Tuning a helical minibinder against a minor tail protein

A tryptophan on one strand of the target lies at the heart of this binding site, with nonpolar side chains from the neighbouring strands and a helix gathered around it. The target is a minor tail protein, possibly just one domain of it, and the binder is an 86-residue miniprotein with three helices. Every structure and binding effect described here is a model's prediction, not an experimental finding.

Target sequence: MSIANYLENKVLDKVFRNTDFTVSGAWVRLHTGDPGEDGTANGATETTRKSATFGSAASSGSISTTADMTWTSYPAAETITHISLWDASTAGNALWKGALTASRTLAIGNTFTISSGSLTITLD

Starting binder: DDKDDKGYSPEEQRLRRLIRRAMKIINRLYEENGLKVTPEFEARARKRLRELVKNEKMPKEQEKQMLEGLESMFNLFLIFAQLLNQ

Predicted structure:
């Protein structure tokens, strides 16, 4: 699992320029290989990003995903090996990239789902 | 040149290496935990990040900002790790 260049630079901006950064949403894109340092390489035929919805951290000090991400009527026969996390549904910046624990081979018309999970993150 | 000493101060280069060291620590702990996110893994990783930053002996304000930045980064790591285990 690897941090993308943009997020690395945002951490540095916080330290050097006292500039906070906020990620108001996260979006997942599918890849057939390593996305590269900026998340732009080896994009899957399916280009639609799906929202990774986060819960509120304010009441519990935790963040989790709250909804499944589903791609229906898959447009090609190909193997999904990696995903990238983005700050926008289109354009925007990659934040993280990594290989799926198990690659997924899809055929035309398949449905692929990344299930939501409950994850408690203690803030501060 | 782009991330080398020519375009960045020695302090900036040091902090970039610190972030990359933090990433190596997190990934190592994650692998040792069987690629699973657990409260124990989270607590261990946050402790190691605090130790890493404190050992760098940077000015107090920079230390605070670096810790906050690395914890925000780690929060995203935790969410992304869960997505990879699909």
């Amino acid at each position: 699992m690897s941090i993308a260049n943009y997020l690395e630079n945002k951490v540095l901006d916080k330290v050097f320029r006292n500039t906070d950064f906020t990620v108001s949403g996260a979006w997942v894109r599918l890849h057939t290989g390593d996305p590269g340092e900026d998340g732009t390489a080896n994009g899957a035929t399916e280009t639609t990003r799906k929202s990774a919805t986060f819960g509120s951290a304010a009441s519990s000090g935790s963040i989790s995903t709250t909804a499944d991400m589903t791609w229906t009527s898959y447009p090609a026969a190909e193997t999904i090996t990696h995903i990238s996390l983005w700050d926008a549904s289109t354009a925007g910046n990659a934040l993280w990239k990594g290989a799926l624990t198990a690659s997924r081979t899809l055929a035309i018309g398949n449905t692929f789902t990344i299930s939501s999970g409950s994850l408690t993150i203690t803030l501060d | 040149d782009d991330k080398d000493d020519k375009g960045y101060s020695p302090e900036e280069q040091r902090l970039r290496r610190l972030i990359r060291r933090a990433m190596k620590i997190i990934n190592r702990l994650y692998e040792e935990n069987g690629l699973k996110v657990t409260p124990e893994f989270e607590a261990r990783a946050r402790k190691r990040l605090r130790e890493l930053v404190k050992n760098e002996k940077m000015p107090k304000e920079q230390e605070k900002q670096m810790l906050e930045g690395l914890e925000s980064m780690f929060n995203l790591f935790l969410i992304f790790a869960q997505l990879l285990n699909q």

That tryptophan is the target's Trp96, and the starting binder surrounds it with Met23, Met73, Leu76, Phe77 and Phe80. The binder's first and third helices supply most of the interface. Each mutant is built on the best design so far, the current lead, and compared with it.

The first mutant has leucine in place of Ile79 and aspartate in place of Leu84, and by the model it is less likely to bind. Originally, the binder's Ile79 touches the target's Phe54 and Ile121, while Leu84 rests against the target's Met1, Ile83, Gly98 and Leu100. The mutant cannot be placed on the target with confidence, so there are no new contacts to read. A charge among nonpolar neighbours is plausibly costly, but either substitution could be responsible.

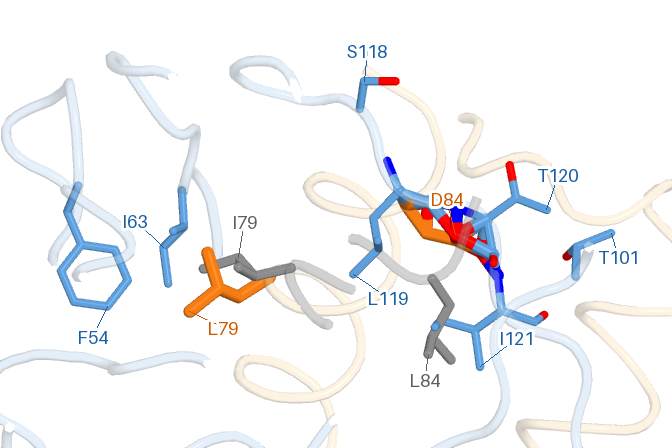
Leucine in place of Ile79 and aspartate in place of Leu84 near the target's Phe54, Thr101 and Ile121, with old side chains in gray, new ones in orange and target residues in blue. Only one of the repeated predictions is pictured each time, with dashes for its possible hydrogen bonds; the discussion ignores those that don't recur across predictions.

With lysine in place of Glu42 and leucine in place of Gln82, the predicted chance of binding is about the same. Lysine gives up the glutamate's contact with the target's Ile121 and its hydrogen bond to the Thr122 backbone, and only grazes Thr120. Leucine trades a hydrogen bond to the target's Gly117 backbone for contact with Leu119. Either these bonds matter little or gains and losses cancel. The starting design remains the lead.

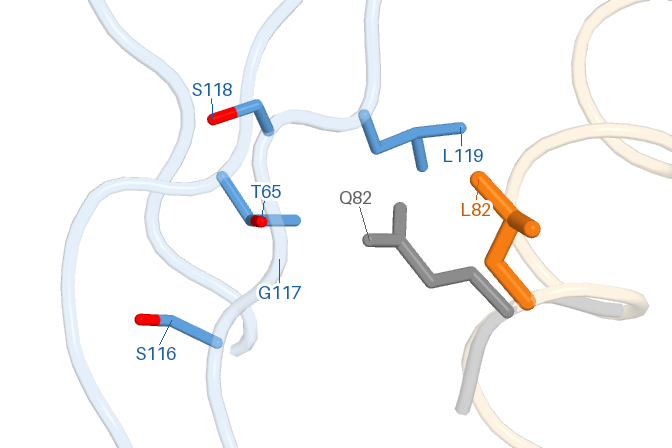
Leucine in place of Gln82, with the target's Thr65, Gly117 and Leu119.

Lysine in place of Arg20, together with valine in place of Leu83, makes the binder far more likely to bind, by the model. The lysine does not hold the arginine's salt bridge to the target's Glu8, and the valine keeps the target's Met69 but lets go of Ile114. The gains lie elsewhere: the binder's Tyr30, Met73 and Leu76 now reach the target's Met1, Leu7 and Val23, respectively, although Leu76 leaves Trp96 and Glu42 loses its contacts. The helices may be seating better, but neither substitution can be credited alone. Both go forward in the new lead.

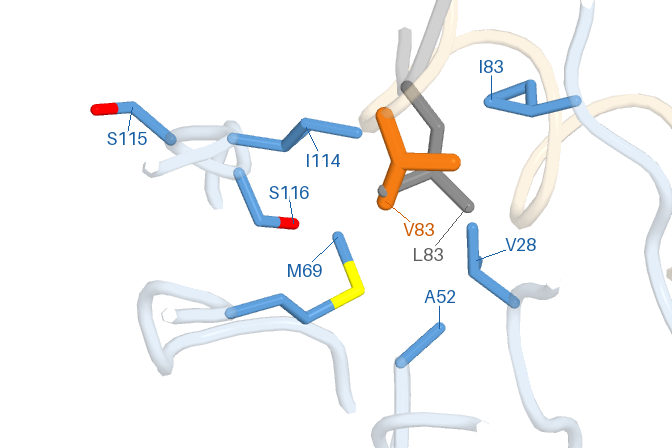
Valine in place of Leu83, with the target's Val28, Met69 and Ile114.

Glutamine in place of Lys20 leaves the design about as likely to bind in the model. It forms a hydrogen bond to the target's Glu8, where the lysine has no lasting partner. A positive charge therefore seems unnecessary here, and the extra bond brings no evident benefit. The lead keeps lysine.

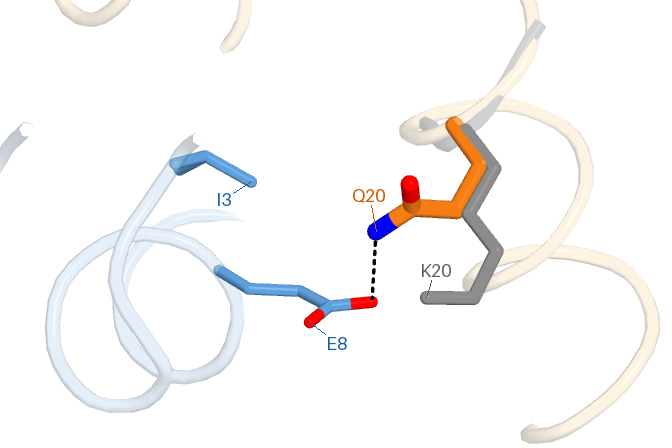
Glutamine in place of Lys20, with the target's Ile3 and Glu8.

The next mutant carries leucine in place of Met73 and valine in place of Leu76, and the model finds it far less likely to bind. Position 73 keeps the target's Ile3 and Trp96 but exchanges Leu7 for Val11, while position 76 exchanges the target's Leu95 for Trp96. Further along, the binder's Asn75 and Ile79 both lose the target's Ile121. The new side chains are nonpolar but shorter, so the pair may shift how the third helix sits. Neither is kept.

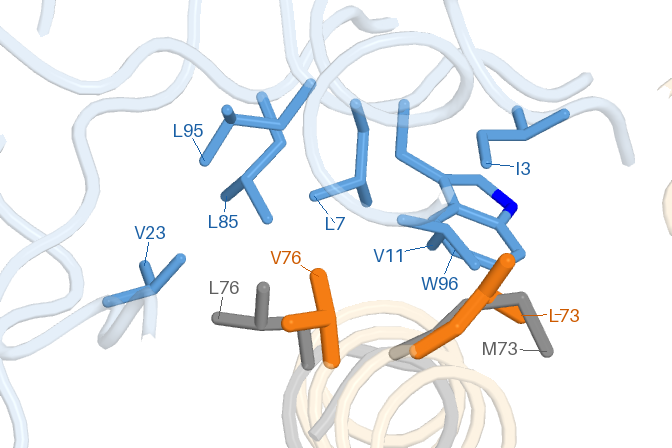
Leucine in place of Met73 and valine in place of Leu76, with the target's Leu7, Val11, Leu95 and Trp96.

Leucine in place of Ile79, this time alone, is also far less likely to bind, by the model. In the current lead, the isoleucine touches the target's Thr53, Thr65 and Ile121. Leucine meets Phe54 instead, and the recently gained contact between the binder's Tyr30 and the target's Met1 disappears. These two side chains have the same atoms and differ in where they branch, which suggests that this spot is sensitive to shape.

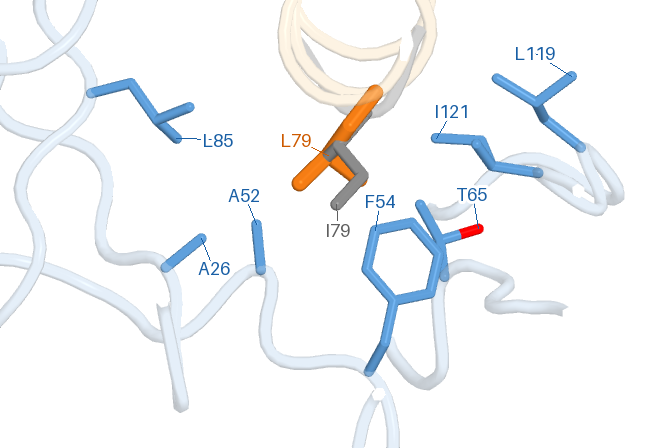
Leucine in place of Ile79, with the target's Phe54, Thr65 and Ile121.

Putting isoleucine in place of Met66 gives a binder that the model considers less likely to bind. Both residues lean on the target's Val15, so the contacts offer little explanation. Methionine's slender, flexible chain may simply fit against the target's helix better than a branched one.

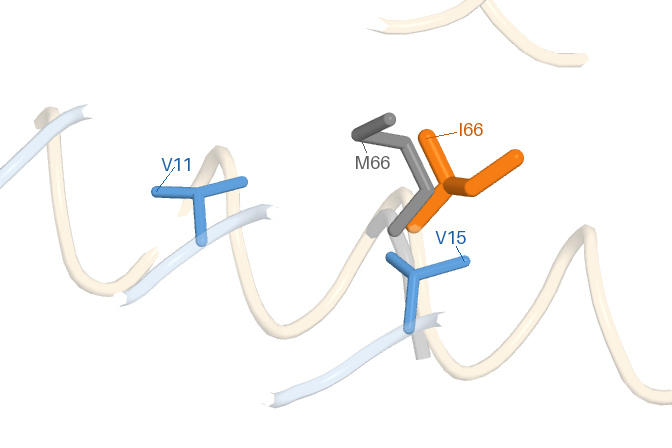
Isoleucine in place of Met66, with the target's Val11 and Val15.

With asparagine in place of Leu78, the design is predicted to be far less likely to bind. The leucine only brushes the target's Leu119, and the asparagine finds no regular partner, a small local difference for so large an effect. However, the binder's Met73, Asn75 and Ile79 also lose the target's Leu7, Ile121 and Thr53, respectively. Asparagine favors helices less than leucine does, so it may unsettle a stretch that carries much of the interface.

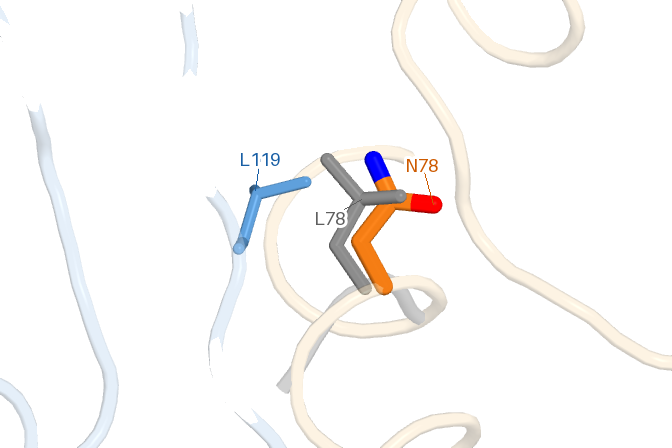
Asparagine in place of Leu78, with the target's Leu119.

Tryptophan in place of Met66 yields a mutant far less likely to bind, according to the model. The ring keeps the target's Val15 and adds Phe16, and the binder's Glu12 gains a salt bridge to the target's Arg17. Meanwhile the binder's Ile19, Tyr30 and Gln62 come away from the target's Leu12, Met1 and Val15, respectively. As with isoleucine, a broader, stiffer side chain seems to fit poorly here, perhaps pushing its neighbours out of position.

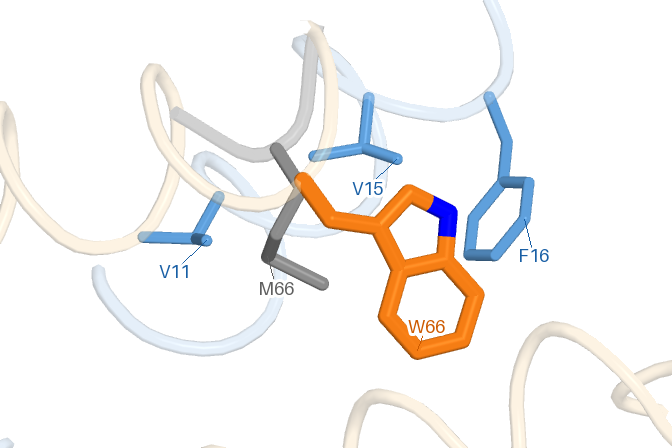
Tryptophan in place of Met66, with the target's Val11, Val15 and Phe16.

One position earlier, leucine in place of Gln65 is more likely to bind, by the model. The glutamine donates or accepts hydrogen bonds with the target's Lys14 and Asn18. Leucine cannot, but it lies against Lys14, Val15 and Asn18. The binder's Met66 also gains the target's Val11, and its Glu68 is no longer close to the like-charged target Asp20. Water competes for exposed hydrogen bonds, so covering valine and the carbon stem of lysine may be worth more. This mutant becomes the current lead.

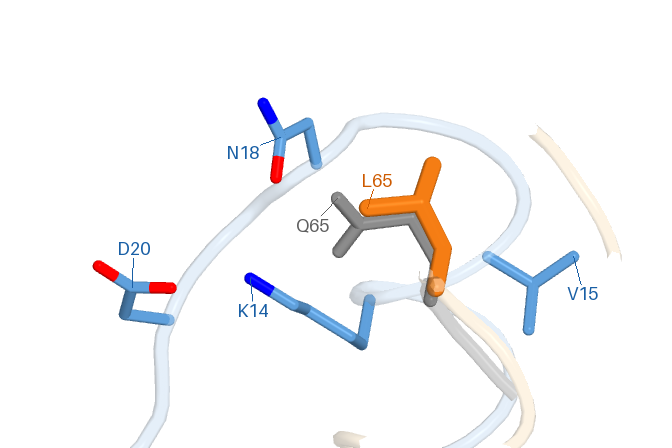
Leucine in place of Gln65, with the target's Lys14, Val15, Asn18 and Asp20.

Serine in place of Ile79 makes the design far less likely to bind in the model. In this lead the isoleucine reaches the target's Thr53, Leu85 and Ile121, whereas serine touches only Phe54. Distant contacts go too, including that of the binder's Met66 with the target's Val11. A small polar side chain probably cannot fill the space that isoleucine occupies.

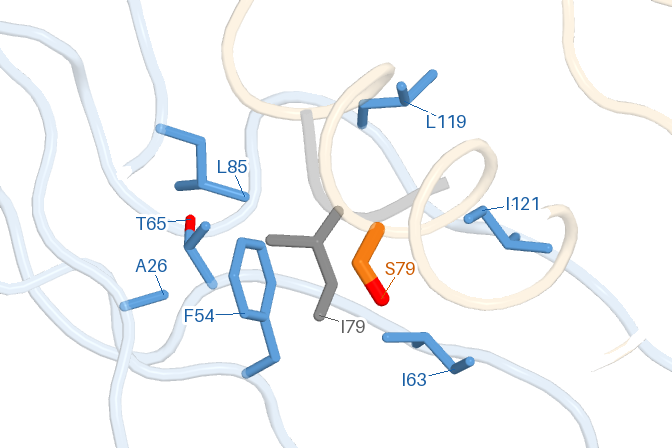
Serine in place of Ile79, with the target's Phe54, Leu85 and Ile121.

A mutant with glutamine in place of Leu84 is likewise far less likely to bind, the model predicts. The leucine nestles among the target's Met1, Ile83, Gly98, Ala99 and Leu100. Glutamine retains Met1 and Ala99 and forms a hydrogen bond to the Ala99 backbone, but loses the rest. Here, unlike at position 65, the surroundings resemble a nonpolar pocket, and the new bond apparently cannot make up for leaving it poorly filled.

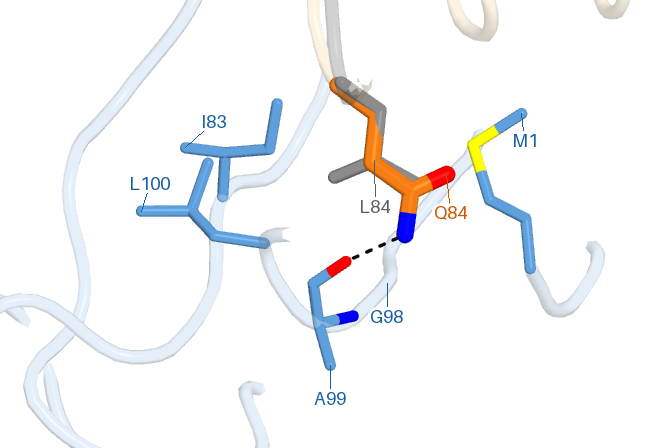
Glutamine in place of Leu84, with the target's Met1, Ile83, Ala99 and Leu100.

With glycine in place of Ile26, the binder is more likely to bind, by the model. Neither residue has a consistent contact with the target, and glycine usually weakens a helix, so the position itself does not explain the result. Nearby, the binder's Lys20 gains the target's Ile3 and its Asn27 now rests against the target's Met1. Removing bulk may let the first helix settle closer. Glycine is carried into the new lead.

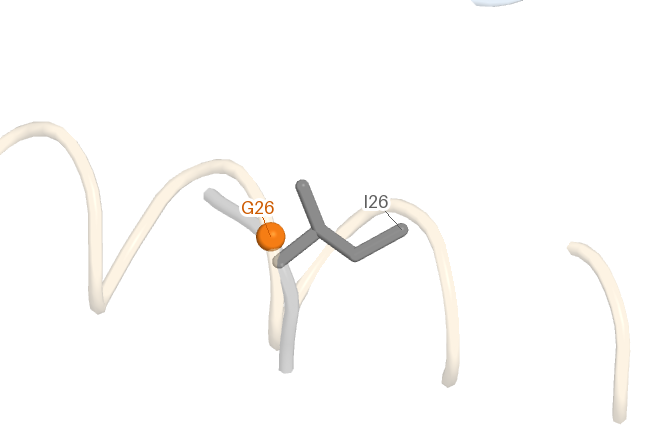
Glycine in place of Ile26, with no target residue near enough to be drawn.

Combining phenylalanine in place of Ile79 with lysine in place of Leu84 gives a mutant modelled as far less likely to bind. The phenylalanine leaves the target's Thr53 and Ile121 for Ala26, Ala52, Phe54, Thr65 and Leu85. The lysine bonds to the target's Ala99 backbone but loses Leu100, much as glutamine does. The binder's Met73 also slips off the target's Leu7 and Val11. The blame cannot be divided, but a wider spread of contacts is no guarantee of a better fit.

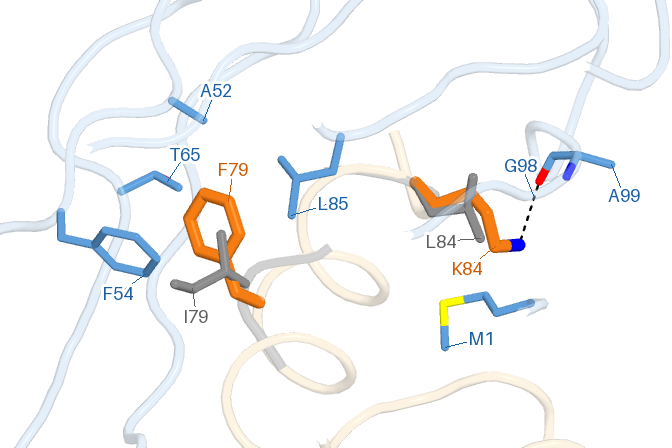
Phenylalanine in place of Ile79 and lysine in place of Leu84, with the target's Met1, Phe54, Leu85 and Ala99.

Serine in place of Ile79, now on the lead with Gly26, is again far less likely to bind, by the model. Isoleucine's contacts with the target's Thr53 and Ile121 give way to a faint touch on Leu119 and Ile121, and the binder's Leu15 again loses the target's Val15. The preference for isoleucine seems to hold across both backgrounds, and the lead is unchanged.

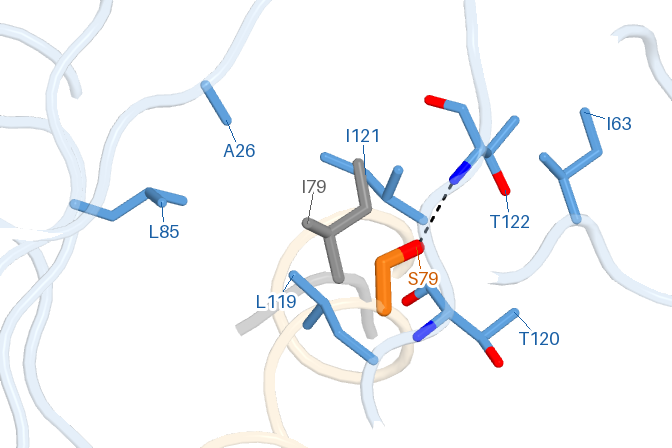
Serine in place of Ile79, with the target's Leu85, Leu119 and Ile121.

With glycine in place of Asn27 and tyrosine in place of Leu70, the model rates the design far less likely to bind. In the lead, Asn27 touches the target's Met1 and forms a hydrogen bond to its backbone, while Leu70 just grazes the target's Val11. No reliable binding arrangement emerges for the mutant. The missing bond, two adjacent glycines in a helix or crowding by the tyrosine could each contribute.

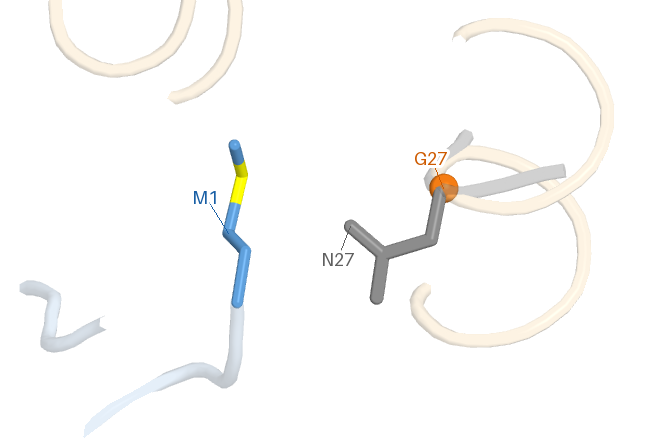
Glycine in place of Asn27, with the target's Met1.

The best design overall has lysine in place of Arg20, glycine in place of Ile26, leucine in place of Gln65 and valine in place of Leu83. By the model it is far more likely to bind than the starting design, and its interface is predicted with confidence.

Final binder: DDKDDKGYSPEEQRLRRLIKRAMKIGNRLYEENGLKVTPEFEARARKRLRELVKNEKMPKEQEKLMLEGLESMFNLFLIFAQVLNQ

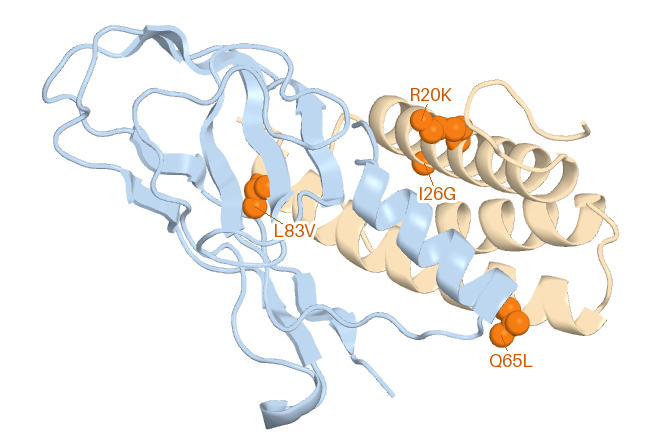
The whole final complex, with the target in pale blue, the binder in pale orange and the side chains that differ from the start as orange spheres.

Against this target, the predictions favor a long nonpolar face with closely fitting side chains. The binder's Met23, Met73, Phe77 and Phe80 enclose the target's Trp96, with Leu76 alongside, though only positions 73 and 76 are varied here, and only together. The clearest preferences are for isoleucine at binder position 79, against the target's Ile121, and leucine at 84, in the pocket by the target's Ile83 and Leu100. Beside the target's Val15, the model favors leucine at binder position 65 and flexible methionine at 66. It also prefers leucine to asparagine at 78 and glycine to isoleucine at 26, probably for indirect reasons. Valine at 83 is supported only alongside lysine at 20, where glutamine does about as well.

The predictions argue against polar side chains at binder positions 78, 79 and 84, branching or bulk at 66, shortening 73 and 76 together, and pairing glycine at 27 with tyrosine at 70. Even a swap between isoleucine and leucine can be costly, and an added hydrogen bond or salt bridge does not appear to compensate for disturbing the nonpolar fit.